Substitutions in a nanobody against a lipoprotein

The target was a lipoprotein, with this sequence: MINKTLLAALSVCVISLSGCSSQFEKGMKQGCMNNGGSRSFCSCFYDKMEAHYGEEKLTAIGMMQVKMPEDFEEVSFQSGQQCVHKL

The starting nanobody, numbered sequentially along its chain, was: QVQLVESGGGLVQAGGSLRLSCAASGNINRPRIMGWYRQTPGSQRELVATIAVFKDKDAGNTNYVDSVKGRFTISGDNAKNTVYLQMSSLKPEDTAVYYCNLQMFHSPQSFFGFYWGQGTQVTVSS

Modelled complex:
Amino acid sequence: MINKTLLAALSVCVISLSGCSSQFEKGMKQGCMNNGGSRSFCSCFYDKMEAHYGEEKLTAIGMMQVKMPEDFEEVSFQSGQQCVHKL
Amino acid sequence: QVQLVESGGGLVQAGGSLRLSCAASGNINRPRIMGWYRQTPGSQRELVATIAVFKDKDAGNTNYVDSVKGRFTISGDNAKNTVYLQMSSLKPEDTAVYYCNLQMFHSPQSFFGFYWGQGTQVTVSS
Repeated sequence: MINKTLLAALSVCVISLSGCSSQFEKGMKQGCMNNGGSRSFCSCFYDKMEAHYGEEKLTAIGMMQVKMPEDFEEVSFQSGQQCVHKL
Repeated sequence: QVQLVESGGGLVQAGGSLRLSCAASGNINRPRIMGWYRQTPGSQRELVATIAVFKDKDAGNTNYVDSVKGRFTISGDNAKNTVYLQMSSLKPEDTAVYYCNLQMFHSPQSFFGFYWGQGTQVTVSS
């Protein structure tokens, strides 16, 4: 029989699935800021990346659930260029 | 890992010229954006100019803040990993600490790494 502790652990994983995109967005922005980006730059950058790939695909890329797209470095670079005024 | 060394700041009369240099060292063998930002006491740091630097391409796209267009020129020397800001027709309002910045792709988790120089003072007297 599955006890409440195991069910609670499974609930955290299920909540993590729905919160994985939200947690990924926060983590990406925090990593960007930890590397020296401003909050404004990092929000701008995330929005450009999300607009290009979509939230679900961007999250899957960042969580290594899909193969890295071959254009990822180029798209990242171009997205950063569009946000330099916010740095 | 990456270091930026600025030079060329100083005191100059209005209408004069200065050339700032920023030499980058370390592991920078990737596409990157280099540029200059400036800050006066009591204000937020503002963009001055950026240039896209590609490993295997000519000097890339530039951006300038409107207040310096036609007066400032950013350029690069990829062989020396150095960017320059040629400042002409200087005005007292150009007085600021000028910071070199380098942005480059690091990894899928972080996307960009950002590096700042310590800044160089430019003072334009009237």

All structures and binding outcomes here are computed predictions, with no affinity measurements behind them.

When T50I/F111M was introduced into the starting sequence, which served as the working design, predicted binding was greatly weakened. T50 in CDR2 had rested against target V84, and F111 in CDR3 against target M28, F45 and F72. The mutant could not be placed reliably on the target, so the loss could not be traced to either site.

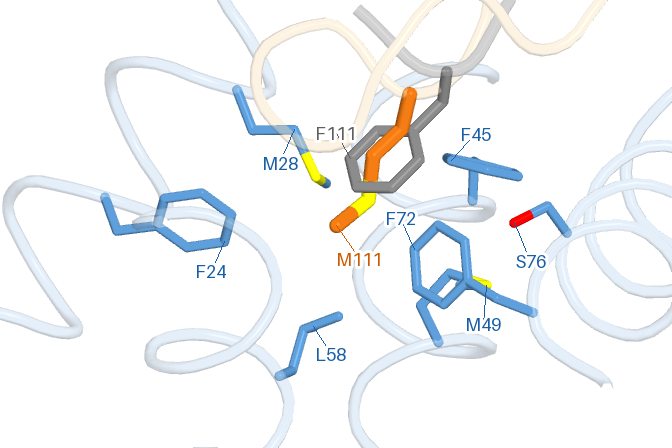
F111M near target M28, F45 and F72, with the old side chain gray, the new one orange and target residues blue. Each close-up shows one of several predicted models, with close polar atoms joined by dashes; a bond that most other predictions lack is treated as absent in the text.

The I33Y/F111W mutant seemed, in the model, to bind far less strongly than the working design. I33 in CDR1 had fitted against target F77, Q81 and V84. Both substitutions added bulk, so crowding was plausible, but no dependable structure emerged to show it.

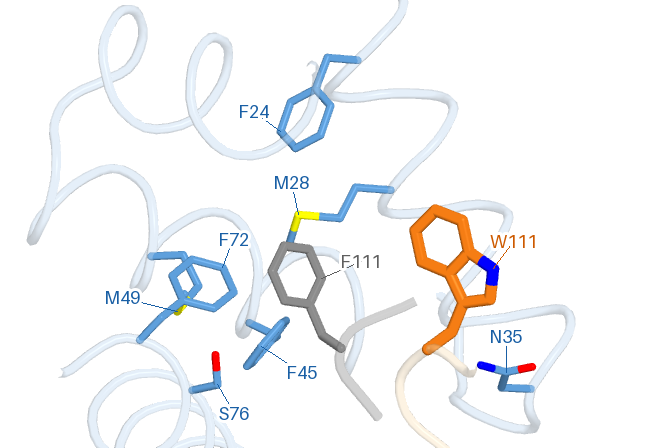
F111W, with the mutant laid onto the earlier design's pose, near target M28, F45 and F72.

With F105L/F114V, predicted affinity decreased. In CDR3, F105 had lain against target F72, E73 and S76, while F114 covered target C32, N35, G36, G37, F41 and L87 and shared a backbone hydrogen bond with N35. Shrinking both rings may have removed too much nonpolar surface, though the mutant's binding arrangement was uncertain.

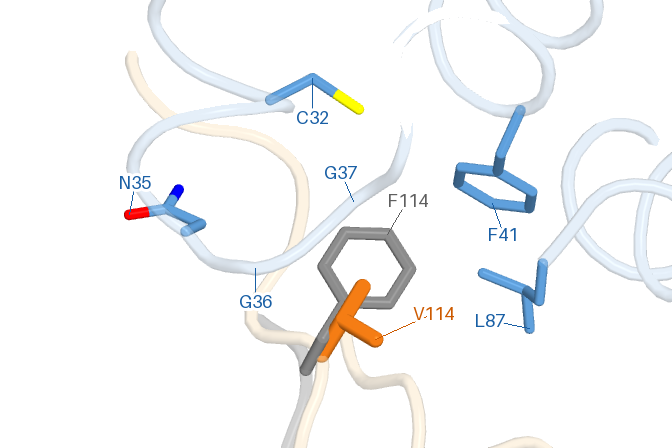
F114V near target C32, N35, G36, G37, F41 and L87.

The modelled interaction of the F111W mutant kept about the strength of the working design. Tryptophan retained target M28, F45 and F72 and also reached F24. This pocket evidently had room for a larger ring, which cast suspicion on I33Y, alone or in combination, for the earlier loss.

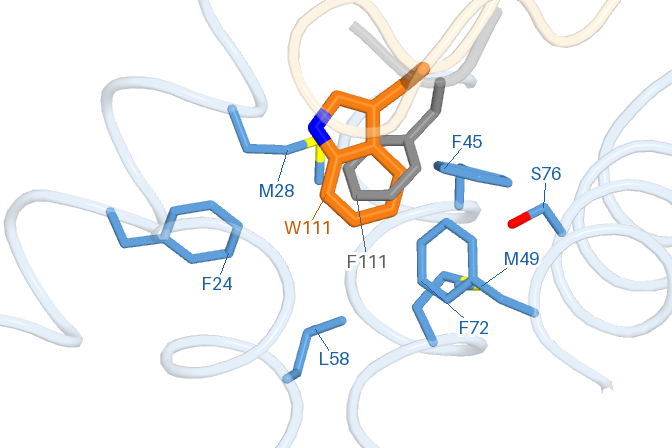
F111W among target F24, M28, F45 and F72.

Introducing P31K/F114V left predicted binding essentially unchanged. In CDR1, K31 kept proline's contact with target F77 and formed a salt bridge to target E74, while the bridge from binder R30 to target E73 disappeared. V114 held target G36, G37, F41 and L87 but lost C32 and N35. Valine was therefore tolerable there, at least alongside K31.

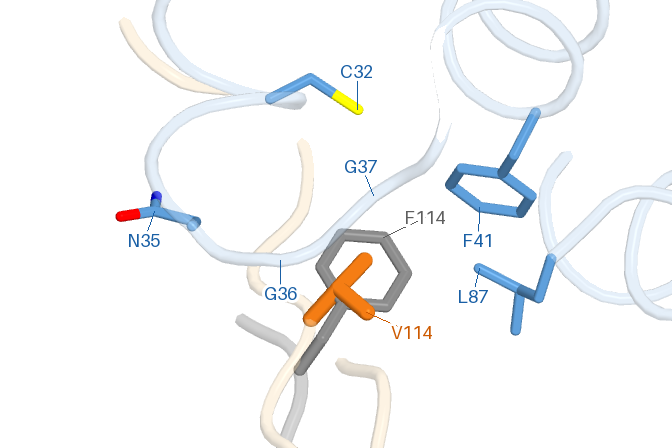
F114V beside target G36, G37, F41 and L87.

The P31I/F105H mutant appeared in the model to bind about as strongly as the working design. I31 touched target E73 as well as F77, whereas H105 gave up phenylalanine's contacts and only grazed target S76. Binder F54 gained target E74, and R30 lost its salt bridge. The gains and losses may have cancelled.

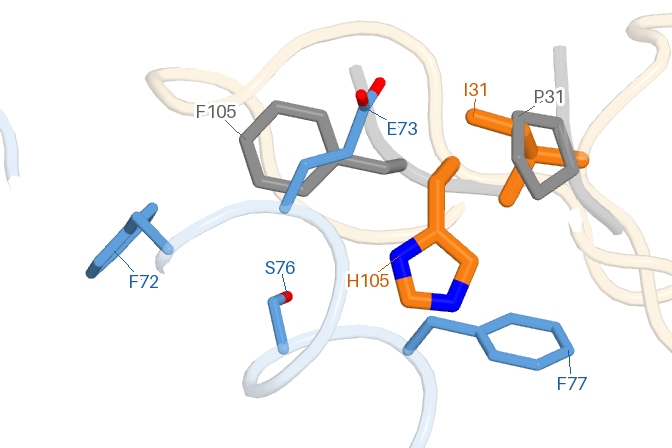
P31I and F105H near target F72, E73, S76 and F77.

With F111N, predicted affinity stayed about the same. The small, polar asparagine left the pocket of target M28, F45 and F72 and merely brushed N35. The contacts did not explain why this cost so little, but the result suggested that the ring at 111 was dispensable.

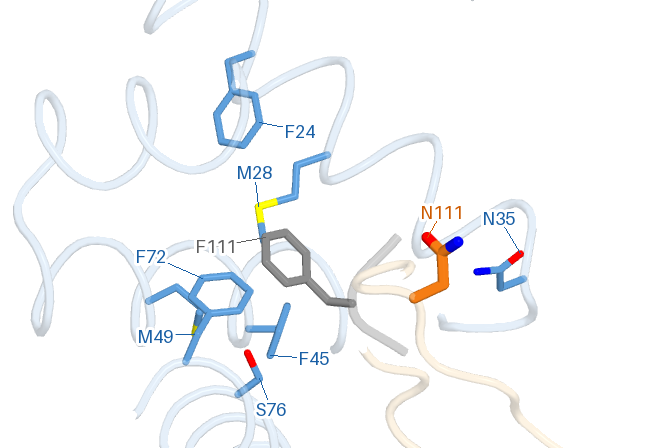
F111N near target M28, N35, F45 and F72.

The computed interaction of the T50P/F111L mutant lost strength against the working design, and its placement was unreliable. Since position 111 had accepted both tryptophan and asparagine, T50P was the likelier culprit, though it was not tested alone. Proline lacks a backbone NH and could have disturbed the strand facing target V84.

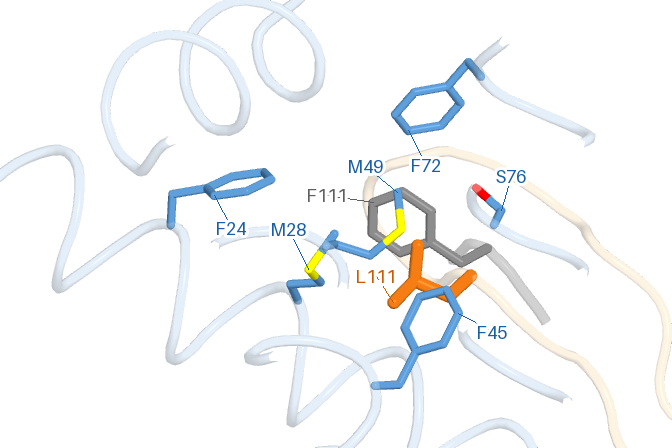
F111L near target M28, F45 and F72.

When F114S was introduced, predicted binding weakened. The model offered no trustworthy arrangement, but this single substitution isolated the position. A small hydroxyl side chain probably could not cover the patch around target G36, G37, F41 and L87 as phenylalanine, or even valine, had.

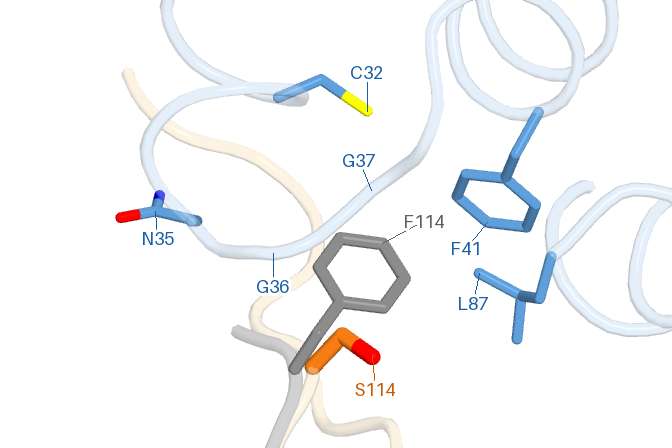
F114S near target G36, G37, F41 and L87.

The F112Y/F114Y mutant seemed to bind much less strongly in the prediction. F112 in CDR3 had nestled against target F45, S76, F77 and G80, with its backbone hydrogen-bonded to N35. Each tyrosine added a hydroxyl that would need space and a polar partner if buried, but without a settled structure this explanation remained a guess.

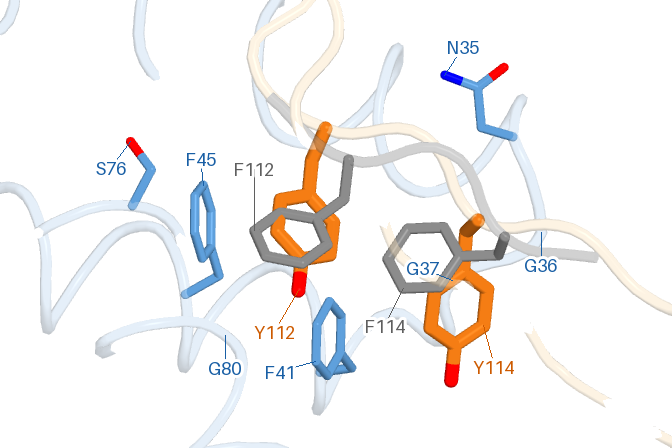
F112Y and F114Y near target N35, G37, F41, F45, S76 and G80.

With N101R, computed affinity decreased. N101 in CDR3 had only skimmed target L87. A long, charged arginine may have been hard to accommodate beside that leucine, although the mutant's position on the target was too uncertain to tell.

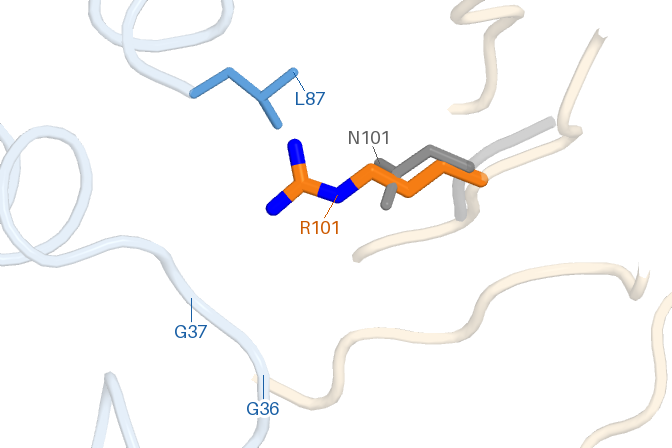
N101R near target G36, G37 and L87.

The predicted interaction of the N101T/F105W mutant lost a great deal of strength. Threonine added branching near target L87, and tryptophan enlarged the ring that had met target F72, E73 and S76. No credible complex was found, leaving either substitution open to blame.

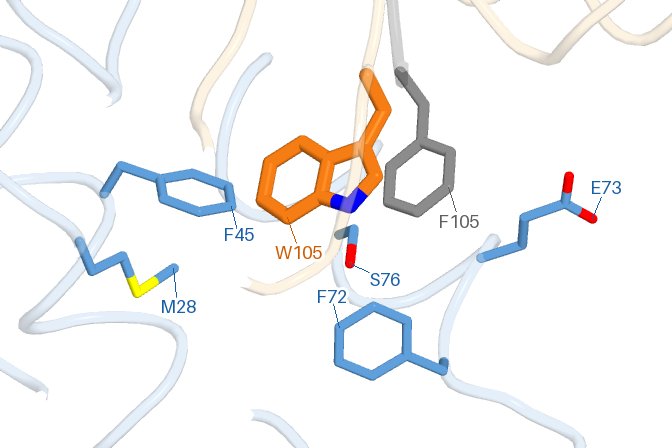
F105W near target F72, E73 and S76.

When F112P was introduced, predicted binding improved greatly, and this mutant became the working design. Proline kept the backbone hydrogen bond to target N35 and the contact with F45, but gave up S76, F77 and G80. In CDR2, A52 gained target Q81 and F54 gained E73 and E74, while binder F105 lost F72 and E73 and F111 lost F45. Proline restricts backbone rotation, so it may have held CDR3 in a favorable shape, while its smaller size let the nanobody settle differently.

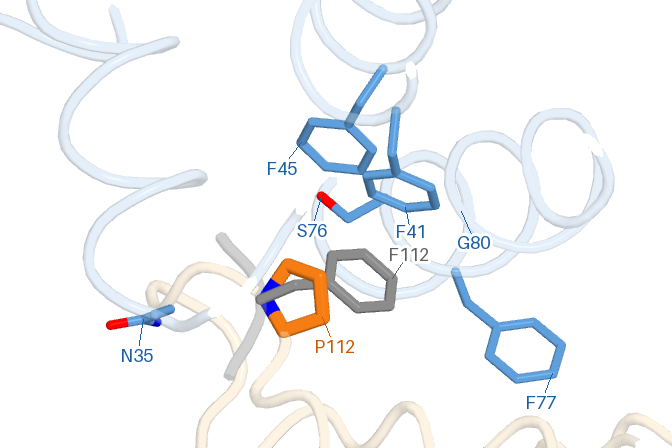
F112P among target N35, F41, F45, S76, F77 and G80.

The P31S/N101H mutant appeared in the model to bind about as strongly as the new working design. S31 traded contact with target F77 for a hydrogen bond to E73, and H101 pressed more fully against target L87. Binder R30 lost its salt bridge to E73, so one polar interaction may simply have replaced another.

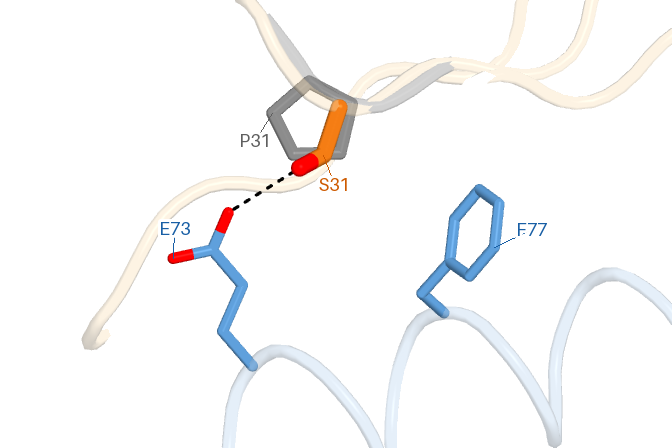
P31S beside target E73 and F77.

With Q103L/S110Y, predicted affinity increased, and both CDR3 substitutions were carried into the working design. Q103 had touched target F41 and G80; leucine lay against F41 and L87, a better chemical match for those nonpolar side chains. S110, which had lacked a stable partner since F112P, became a tyrosine reaching target G62, M68 and F72. Binder S107 also gained a backbone hydrogen bond to target E73. Added hydrophobic burial probably helped, but the two contributions could not be separated.

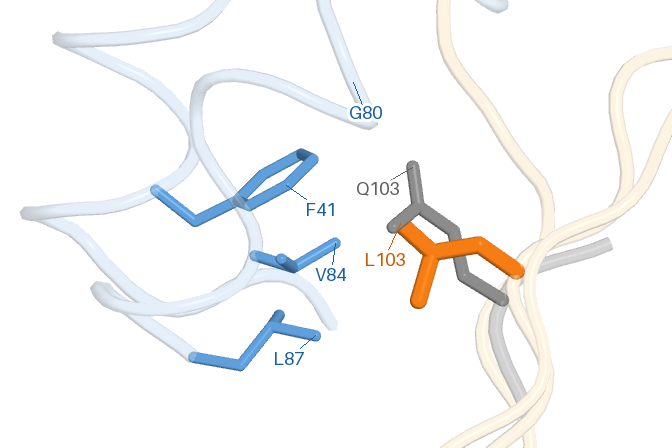
Q103L among target F41, G80, V84 and L87.

The modelled interaction of the F54W/F114Y mutant lost strength against the working design. W54 added target E73 to its existing neighbors E74 and F77, while Y114 kept most of phenylalanine's contacts but lost target C32. Such small shifts did not clearly explain the drop, though both mutants carrying Y114 had now fared poorly.

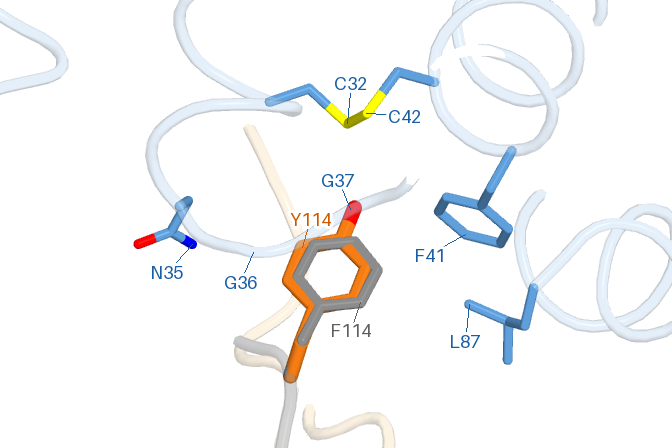
F114Y near target C32, N35, G36, G37, F41 and L87.

Introducing R30N/F114R weakened predicted binding. Neutral N30 could not preserve the salt bridge and scarcely reached target E73. R114 made hydrogen bonds with the backbone of target N35, V84 and K86, but no longer covered the nonpolar patch. Because earlier mutants had lost the R30 bridge without a net penalty, the missing ring was the more plausible cause.

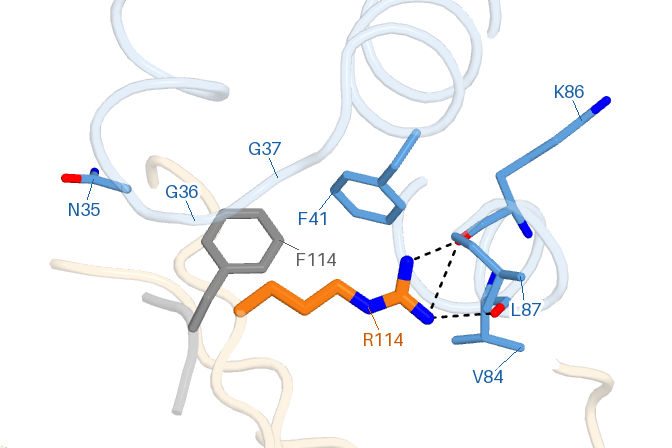
F114R near target N35, F41, V84, K86 and L87.

The T50R/F105L mutant seemed, by computation, to bind far less strongly than the working design. R50 still touched target V84, and L105 retained target S76, F77 and G80, adding a backbone hydrogen bond to S76. Elsewhere, binder Y37 lost its hydrogen bond to the V84 backbone, I33 lost target F77, and R30 lost its bridge. A bulky charge beside V84 may have displaced the interface, but F105L had also appeared in an earlier weakened mutant.

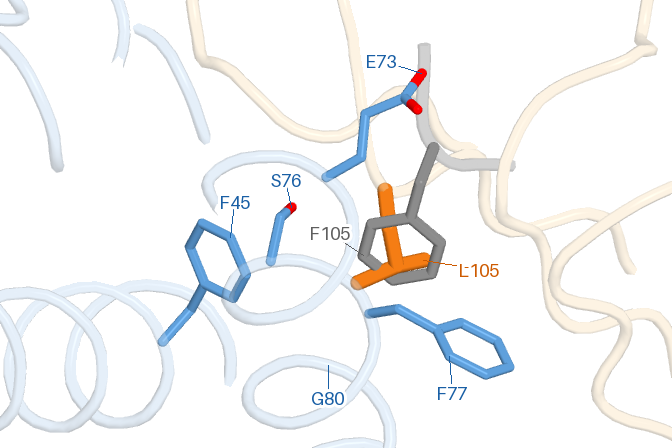
F105L near target S76, F77 and G80.

With I33T/F114E, predicted affinity fell sharply. I33 had fitted against target F77, G80, Q81 and V84, whereas the shorter threonine made only glancing contacts. E114 retained only target L87, and binder S107 lost its hold on target E73. Both substitutions put polar groups on largely nonpolar surfaces, so both probably contributed.

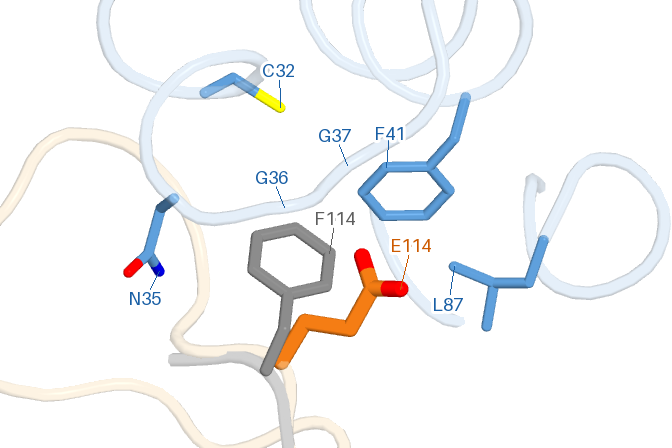
F114E near target C32, N35, G36, G37, F41 and L87.

The best design overall carried Q103L/S110Y/F112P and was predicted to bind far more strongly than the start, with a confidently modelled interface: QVQLVESGGGLVQAGGSLRLSCAASGNINRPRIMGWYRQTPGSQRELVATIAVFKDKDAGNTNYVDSVKGRFTISGDNAKNTVYLQMSSLKPEDTAVYYCNLLMFHSPQYFPGFYWGQGTQVTVSS

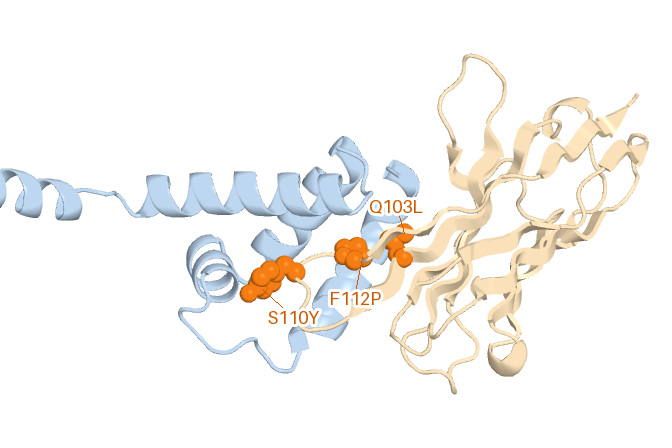
The final complex, with the target pale blue, the binder pale orange and side chains that differ from the start as orange spheres.

Taken together, the predictions favored a compact proline at binder position 112, beside target F41 and F45 with its backbone bonded to N35, and phenylalanine at 114 over target G36, G37, F41 and L87. They favored leucine at 103 and tyrosine at 110 as a pair, extending nonpolar contact to target L87, M68 and F72. Along the target helix from F77 to V84, the best design kept a medium hydrophobic side chain at 33, a small threonine at 50 and phenylalanines at 54 and 105, with framework Y37 bonded to the V84 backbone.

Positions 31 and 111 tolerated varied chemistry, and the R30 salt bridge seemed replaceable. The predictions argued against serine at 114 and arginine at 101. With less certainty, since these came only in pairs, they also disfavored tyrosine or a charge at 114, leucine or tryptophan at 105, and every replacement tried at 33 and 50.